# Tuning a minibinder against MarR

MarR, the multiple antibiotic resistance protein, is a bacterial transcriptional regulator. The site considered here is mostly helical and mixes hydrophobic and charged side chains. A 67-residue minibinder lies against it with two helices.

Target sequence: MSDNTSLESIFRLVHSLKRQMSEQIESLDSEIAPMNIRVMKIITKKSPCTAIDIAHFLNRDKAQVTRLINALISQELVKKSPNPEDKRSQLLVLTDKGQEIMSKVSNIDQEMLQRMTKGMADDELEQFQKVANKMAHNLES

Starting binder: SYMERMDGIALDAFLKLSELYGKVQAAGGDEELRKKYEDQLMDVVYEAFDLFDQEEEKERRRQRRGQ

Predicted complex (target, then binder):
């Protein structure tokens, strides 16, 4: 007999995260999607950053990444600059507007991390991890 | 089916979140390591959102083509 209640709880957790995060992100700018944020996070962490770097981190082909980058440039969140080490490629950097958005995203991320485990005892968290690890192990066999 | 793919996205995200949360807790007071795993954890969240959005858009396109 399967444990449908446990699976429903998993789905509810993930969907709750999606709903809460989407509401916060849309309040910042209704045209920003989660993948746009992922791209901007890579640009922030990888300096210098090229389209190939982003494709590698996202495990996506360059054509898809180019479309994402062009959308961000159109929204004035990302800009291109010359690559002094490789004339065939351009560096990607956040604009001032992009940096402002990502500062707000960082606050949203931290708030969600704190809320997700609020009021949980250490042994509750340990039991959760043991159960999830066993589930993962069962799927690997 | 559309619902099975959505459930699969949710389950995969949950298992990744659980593993990374364990690493965040294990990092303890090592702030650099803790931030590294927190960043990876939030990336799993955003990746799941993107996958959900893609599946929802595919479903909307399928309905339009079925005219």

All structures and binding effects here are computed, not measured. Each design is made from the best design so far and compared with it, and its mutations carry forward only where stated. Mutated residues belong to the binder, and the partners they touch belong to MarR.

## Design 1: M42F

Met42, on the binder's second helix, rests against MarR's Met21, Asp109 and Leu113. The predicted outcome of M42F is a large gain of affinity, making this the best design so far. Phenylalanine keeps the same partners, so its broad, rigid ring probably fills the space better than flexible methionine.

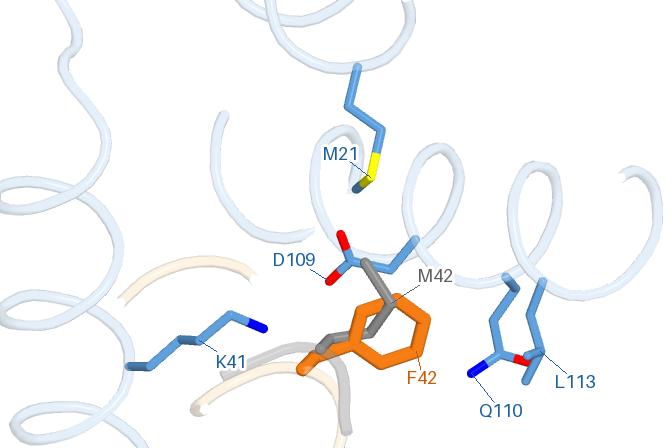
M42F, with the old side chain in gray, the new one in orange, and MarR residues including Met21, Asp109 and Leu113 in blue. Only one of the repeated predictions is pictured each time, with dashes for its possible hydrogen bonds; the text follows the consensus of the predictions, so the two can differ.

## Design 2: M6S/F42K/V45M

Met6, on the first helix, grazes MarR's His15, Phe42 sits between Met21, Asp109 and Leu113, and Val45 touches Leu17 and Met21. In the model, M6S/F42K/V45M seems to diminish affinity. Lys42 retains only Asp109, and Met45 trades Met21 for Asp109. Losing the ring's hydrophobic packing is a likely cause, though not an isolated one.

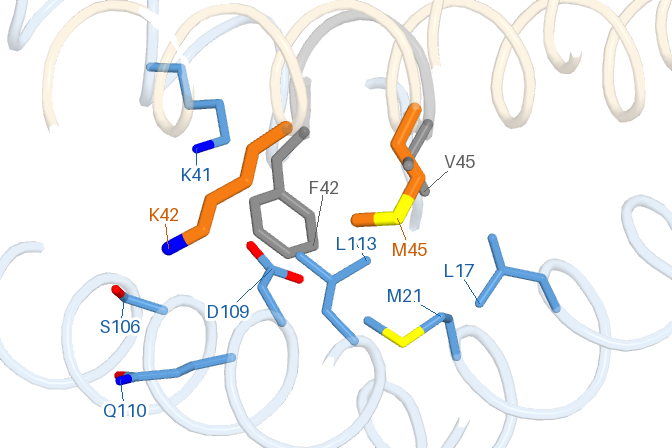
F42K and V45M near MarR's Leu17, Met21, Asp109 and Leu113.

## Design 3: E38I/F42M

Glu38 hydrogen-bonds to MarR's Gln110, one turn from where Phe42 meets Met21 and Leu113. E38I/F42M is predicted to compromise affinity severely. Ile38 reaches Leu113, while Met42 lacks that contact. Given the first design, removing the ring plausibly explains the loss.

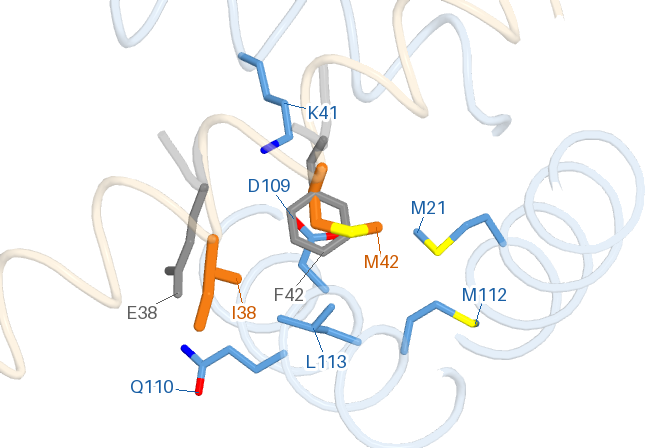
F42M and E38I beside MarR's Met21, Gln110 and Leu113.

## Design 4: S18Y/F42A/F52Y

Ser18, on the first helix, skims MarR's Phe128, Gln129 and Ala132. On the second, Phe42 lies against Met21 and Leu113, and Phe52 against Val14, His15 and Lys18. According to the prediction, S18Y/F42A/F52Y makes the binder much worse at holding the target. No reliable bound arrangement emerges, so there are no contacts to interpret.

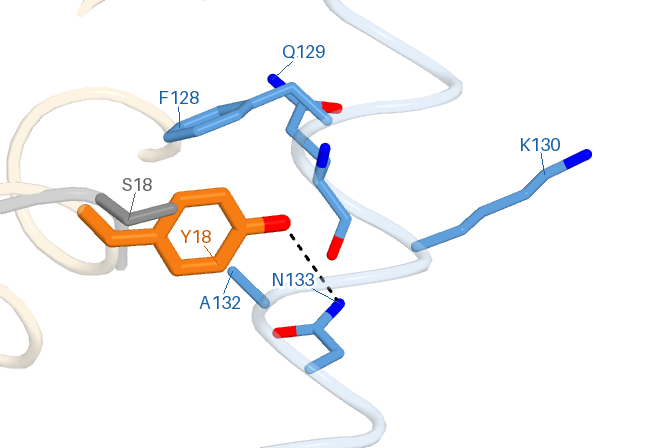
S18Y with MarR's Phe128, Gln129 and Ala132.

## Design 5: M6G/A10M

Met6 brushes MarR's His15, and Ala10 nestles against Phe11 and Val14. Our calculations indicate that M6G/A10M strongly disfavors complex formation. Gly6 has no lasting contact, Met10 adds His15, and the binder's Phe52 loses Val14. Methionine may crowd a tight spot, or glycine may loosen the helix.

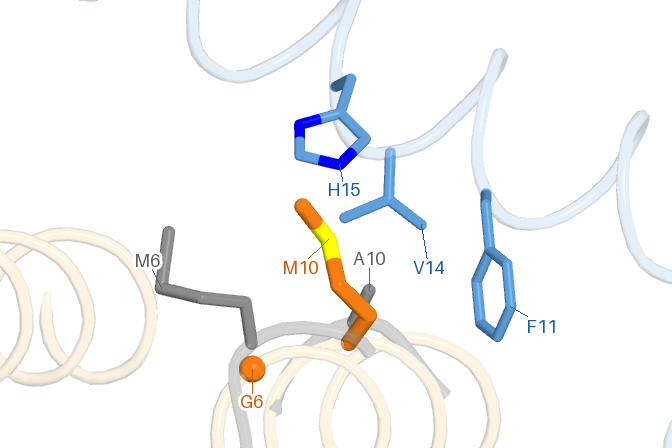
A10M and M6G facing MarR's Phe11, Val14 and His15.

## Design 6: D43Q/D50F

On the second helix, Asp43 forms a salt bridge with MarR's Arg38, while Asp50 forms one with Arg60 and touches Met35. For D43Q/D50F, the prediction is a loss of affinity. Gln43 hydrogen-bonds to Arg38 and touches Phe57, and Phe50 keeps Met35. Both salt bridges disappear, suggesting that this basic patch prefers acidic partners.

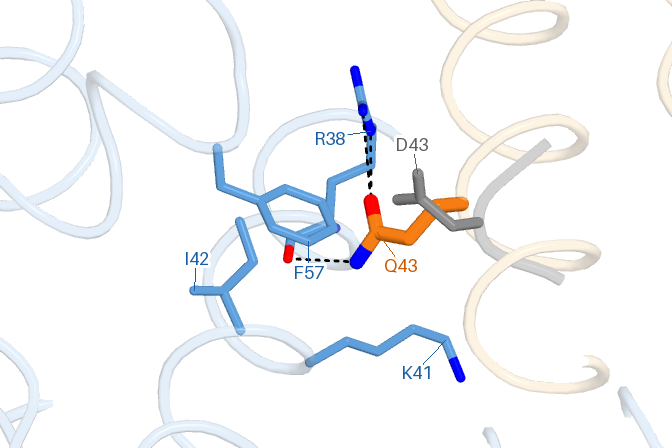
D43Q among MarR's Arg38, Lys41 and Phe57.

## Design 7: D7I

Asp7, early in the first helix, leans on MarR's Phe11. D7I seems to lower the modelled affinity. Ile7 only grazes Leu7 and Phe11, and the binder's Leu11 loses Ile10. Although the surroundings are hydrophobic, isoleucine's branched shape may fit poorly.

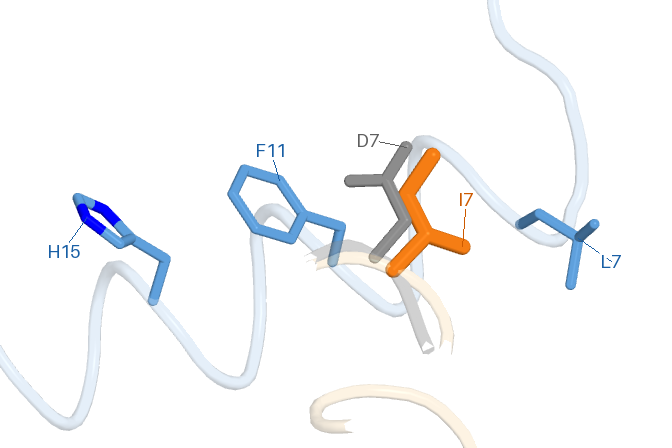
D7I next to MarR's Leu7, Phe11 and His15.

## Design 8: E19L/E38A

Glu19, on the first helix, has no stable partner, while Glu38 hydrogen-bonds to MarR's Gln110. E19L/E38A is expected to compromise affinity. Leu19 hardly reaches Asn133, and Ala38 only brushes Gln110 and Leu113. Giving up a hydrogen bond for so little packing may account for the loss.

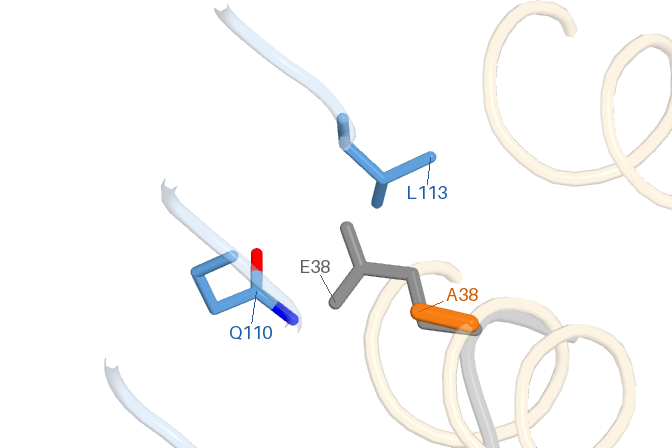
E38A opposite MarR's Gln110 and Leu113.

## Design 9: D7I/S18A/Y21F

Along the first helix, Asp7 touches MarR's Phe11, Ser18 skims Phe128, and Tyr21 meets Leu113, Thr117 and Leu125. According to the prediction, D7I/S18A/Y21F leaves the binder about as good at holding the target. Ala18 settles onto Phe128, and Phe21 exchanges Leu125 for Met116. Since D7I alone is unfavorable, one or both of these may offset it.

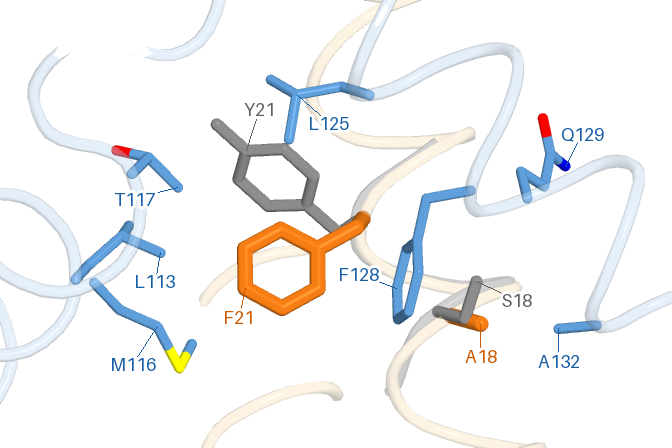
Y21F and S18A near MarR's Met116, Leu125 and Phe128.

## Design 10: Q25R/V45A

Gln25, late in the first helix, lightly touches MarR's Leu125 and Gln129, while Val45 contacts Leu17 and Met21. Our calculations indicate that Q25R/V45A favors complex formation, and both mutations carry forward. Arg25 forms a salt bridge with Asp122 and lies along Leu125, whereas Ala45 has no lasting contact. The charge pair is a plausible reason, but neither mutation is tested alone.

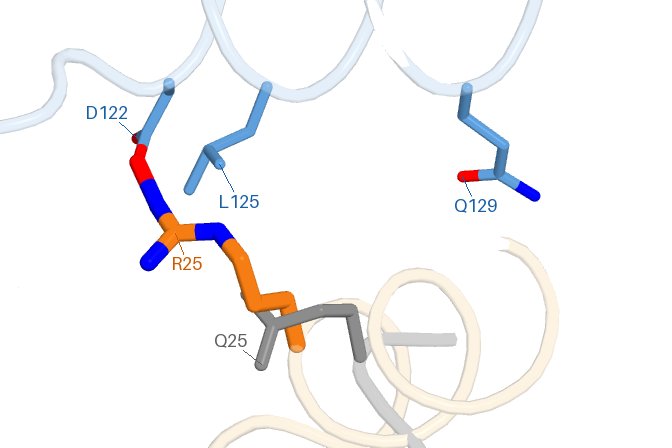
Q25R with MarR's Asp122, Leu125 and Gln129.

## Design 11: L17A/E38I

The binder's Leu17, on the first helix, grazes MarR's own Leu17, and Glu38 hydrogen-bonds to Gln110. The predicted outcome of L17A/E38I is a gain of affinity, and the pair is kept. Ala17 makes no regular contact, while Ile38 presses against Gln110 and Leu113. The binder's Asp39 and Asp43 also gain salt bridges to Lys41. Both effects may contribute, and the result further implicates F42M in design 3.

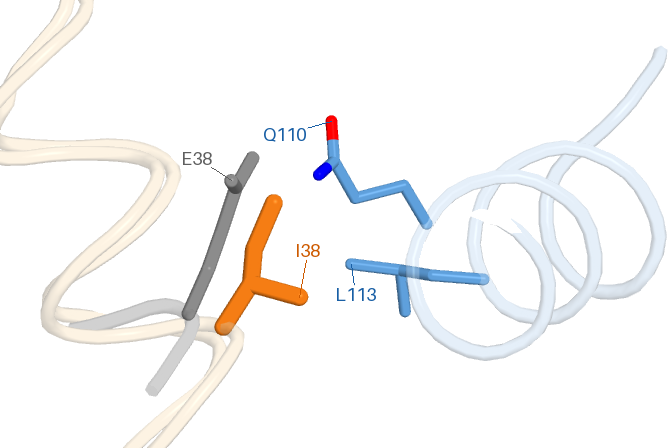
E38I beside MarR's Gln110 and Leu113.

## Design 12: D50L

Asp50 now pairs with MarR's Arg38 and Arg60 and touches Met35. In the model, D50L seems to diminish affinity. Leu50 keeps Met35 but loses the salt bridges. Although the binder's Glu47 picks up Arg38, a negative charge at position 50 appears to matter, consistent with design 6.

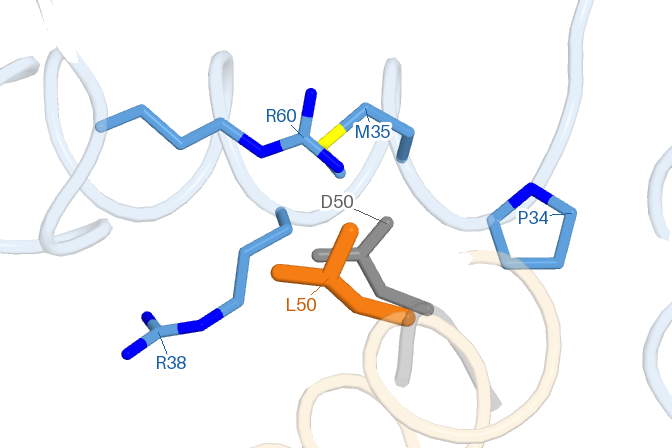
D50L among MarR's Met35, Arg38 and Arg60.

## Design 13: S18A

Ser18 makes a backbone hydrogen bond to MarR's Gln129. The S18A mutation is predicted to spare affinity, and is not carried forward. Ala18 keeps that bond and touches Phe128, suggesting that the serine hydroxyl adds little.

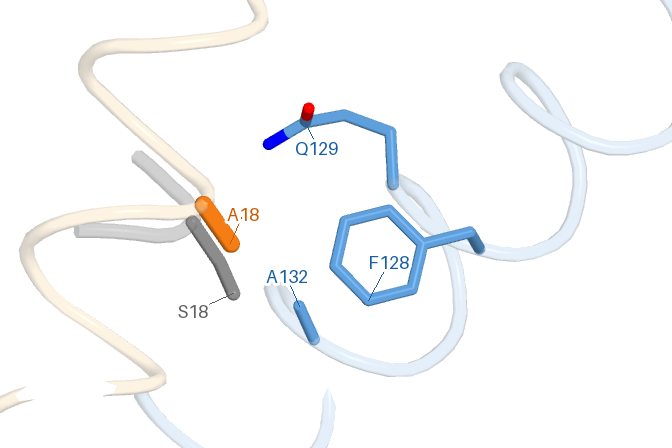
S18A facing MarR's Phe128, Gln129 and Ala132.

## Design 14: Y21I/D39E/Q54Y

Tyr21 spans MarR's Leu113, Thr117 and Leu125. On the second helix, Asp39 pairs with Lys41 and Lys45, and Gln54 brushes Arg60. According to the prediction, Y21I/D39E/Q54Y makes the binder far worse at holding the target. Ile21 only skims Leu113 and Phe128, Glu39 touches Lys45 without either salt bridge, and Tyr54 stays peripheral. Lost ring packing and lost charge pairing could both be responsible.

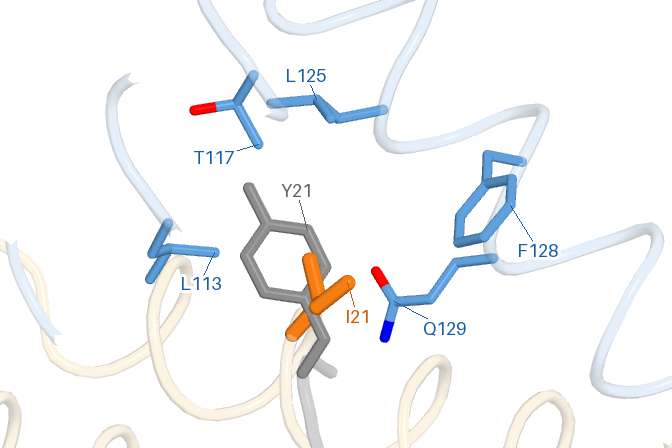
Y21I near MarR's Leu113, Thr117, Leu125 and Phe128.

## Design 15: D7Y/G8A/F52M

Asp7 touches MarR's Phe11, Gly8 has no stable partner, and Phe52 covers Val14, His15 and Lys18. Our calculations indicate that D7Y/G8A/F52M favors complex formation, giving a new best design so far. Tyr7 spreads across Leu7, Glu8 and Phe11, and Met52 meets Phe11 and Val14. Tyrosine's flat ring may suit this surface better than isoleucine, and Ala8 may steady the helix, but their shares cannot be separated from that of Met52.

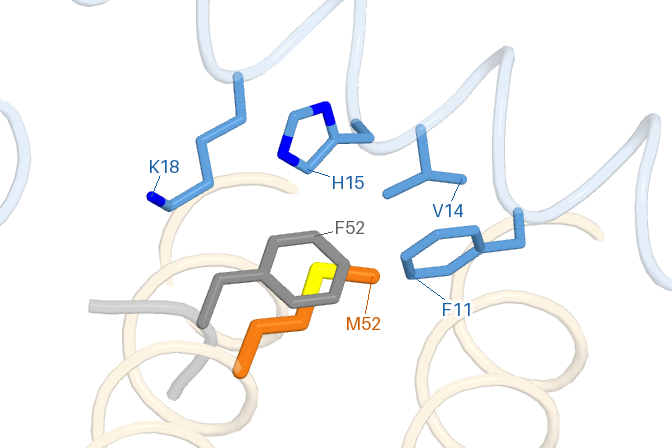
F52M with MarR's Phe11, Val14, His15 and Lys18.

## Design 16: L11S/F49Y

Leu11, on the first helix, contacts MarR's Leu7 and Leu139, while Phe49, on the second, rests on Leu17, Lys18 and Met21. For L11S/F49Y, the prediction is a large loss of affinity. Ser11 merely grazes Leu7 and Ile10, and Tyr49 keeps Lys18 but leaves Leu17 and Met21 for Pro34. Each mutation puts a hydroxyl in hydrophobic surroundings, and either could be costly.

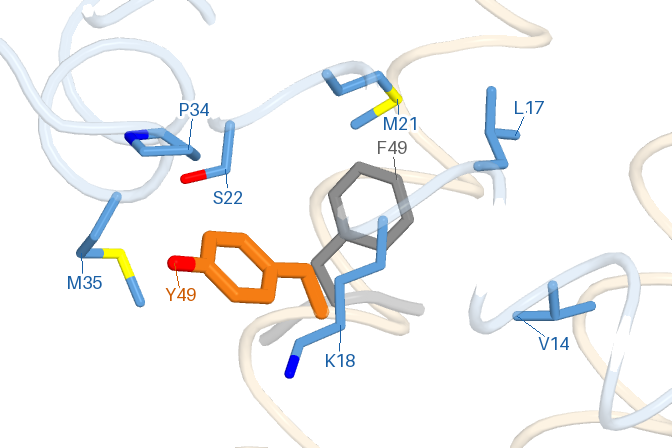
F49Y among MarR's Leu17, Lys18, Met21 and Pro34.

## Design 17: M6Q/S18A

Met6 now touches MarR's Phe11, while Ser18 meets Phe128 and makes a backbone hydrogen bond to Gln129. M6Q/S18A seems to leave the computed affinity intact, and is not kept. Gln6 retains Phe11, and Ala18 retains Phe128 without the hydrogen bond. Both positions appear to tolerate these modest changes.

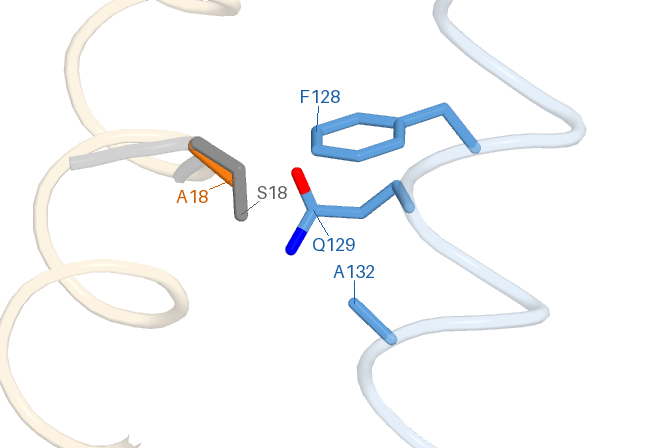
S18A beside MarR's Phe128, Gln129 and Ala132.

## The final design

Design 15 is the best overall, with far stronger predicted binding than the start. It carries D7Y/G8A/L17A/Q25R/E38I/M42F/V45A/F52M.

Final binder: SYMERMYAIALDAFLKASELYGKVRAAGGDEELRKKYIDQLFDVAYEAFDLMDQEEEKERRRQRRGQ

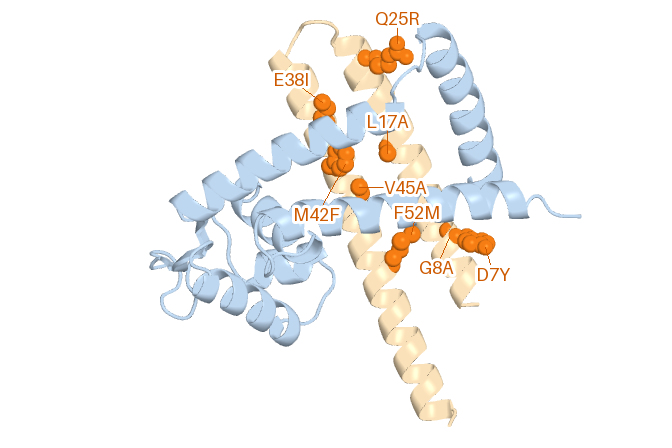
The final complex, with MarR in pale blue, the binder in pale orange, and side chains that differ from the start as orange spheres.

## What MarR wants from a binder

The predictions favor a hydrophobic center flanked by matched charges. The clearest preference is for phenylalanine at binder position 42, against MarR's Met21 and Leu113. Combined mutations also point to leucine at 11, phenylalanine at 49, an aromatic ring at 21, isoleucine at 38 and tyrosine at 7. The binder's Phe14 and Tyr46 make broad contacts but are never varied.

Around that center, the predictions favor aspartate at binder position 50, facing MarR's Arg38 and Arg60. With less certainty, they favor aspartates at 39 and 43 for MarR's Lys41 and Lys45, and arginine at 25 for its Asp122. Binder position 18 accepts serine or alanine.

The predictions argue against removing the ring at 42, making 50 hydrophobic, or placing isoleucine alone at 7. Bulk at 10 or 18, glycine at 6, and hydroxyls at 11 or 49 also deserve caution, although each appears only alongside other mutations.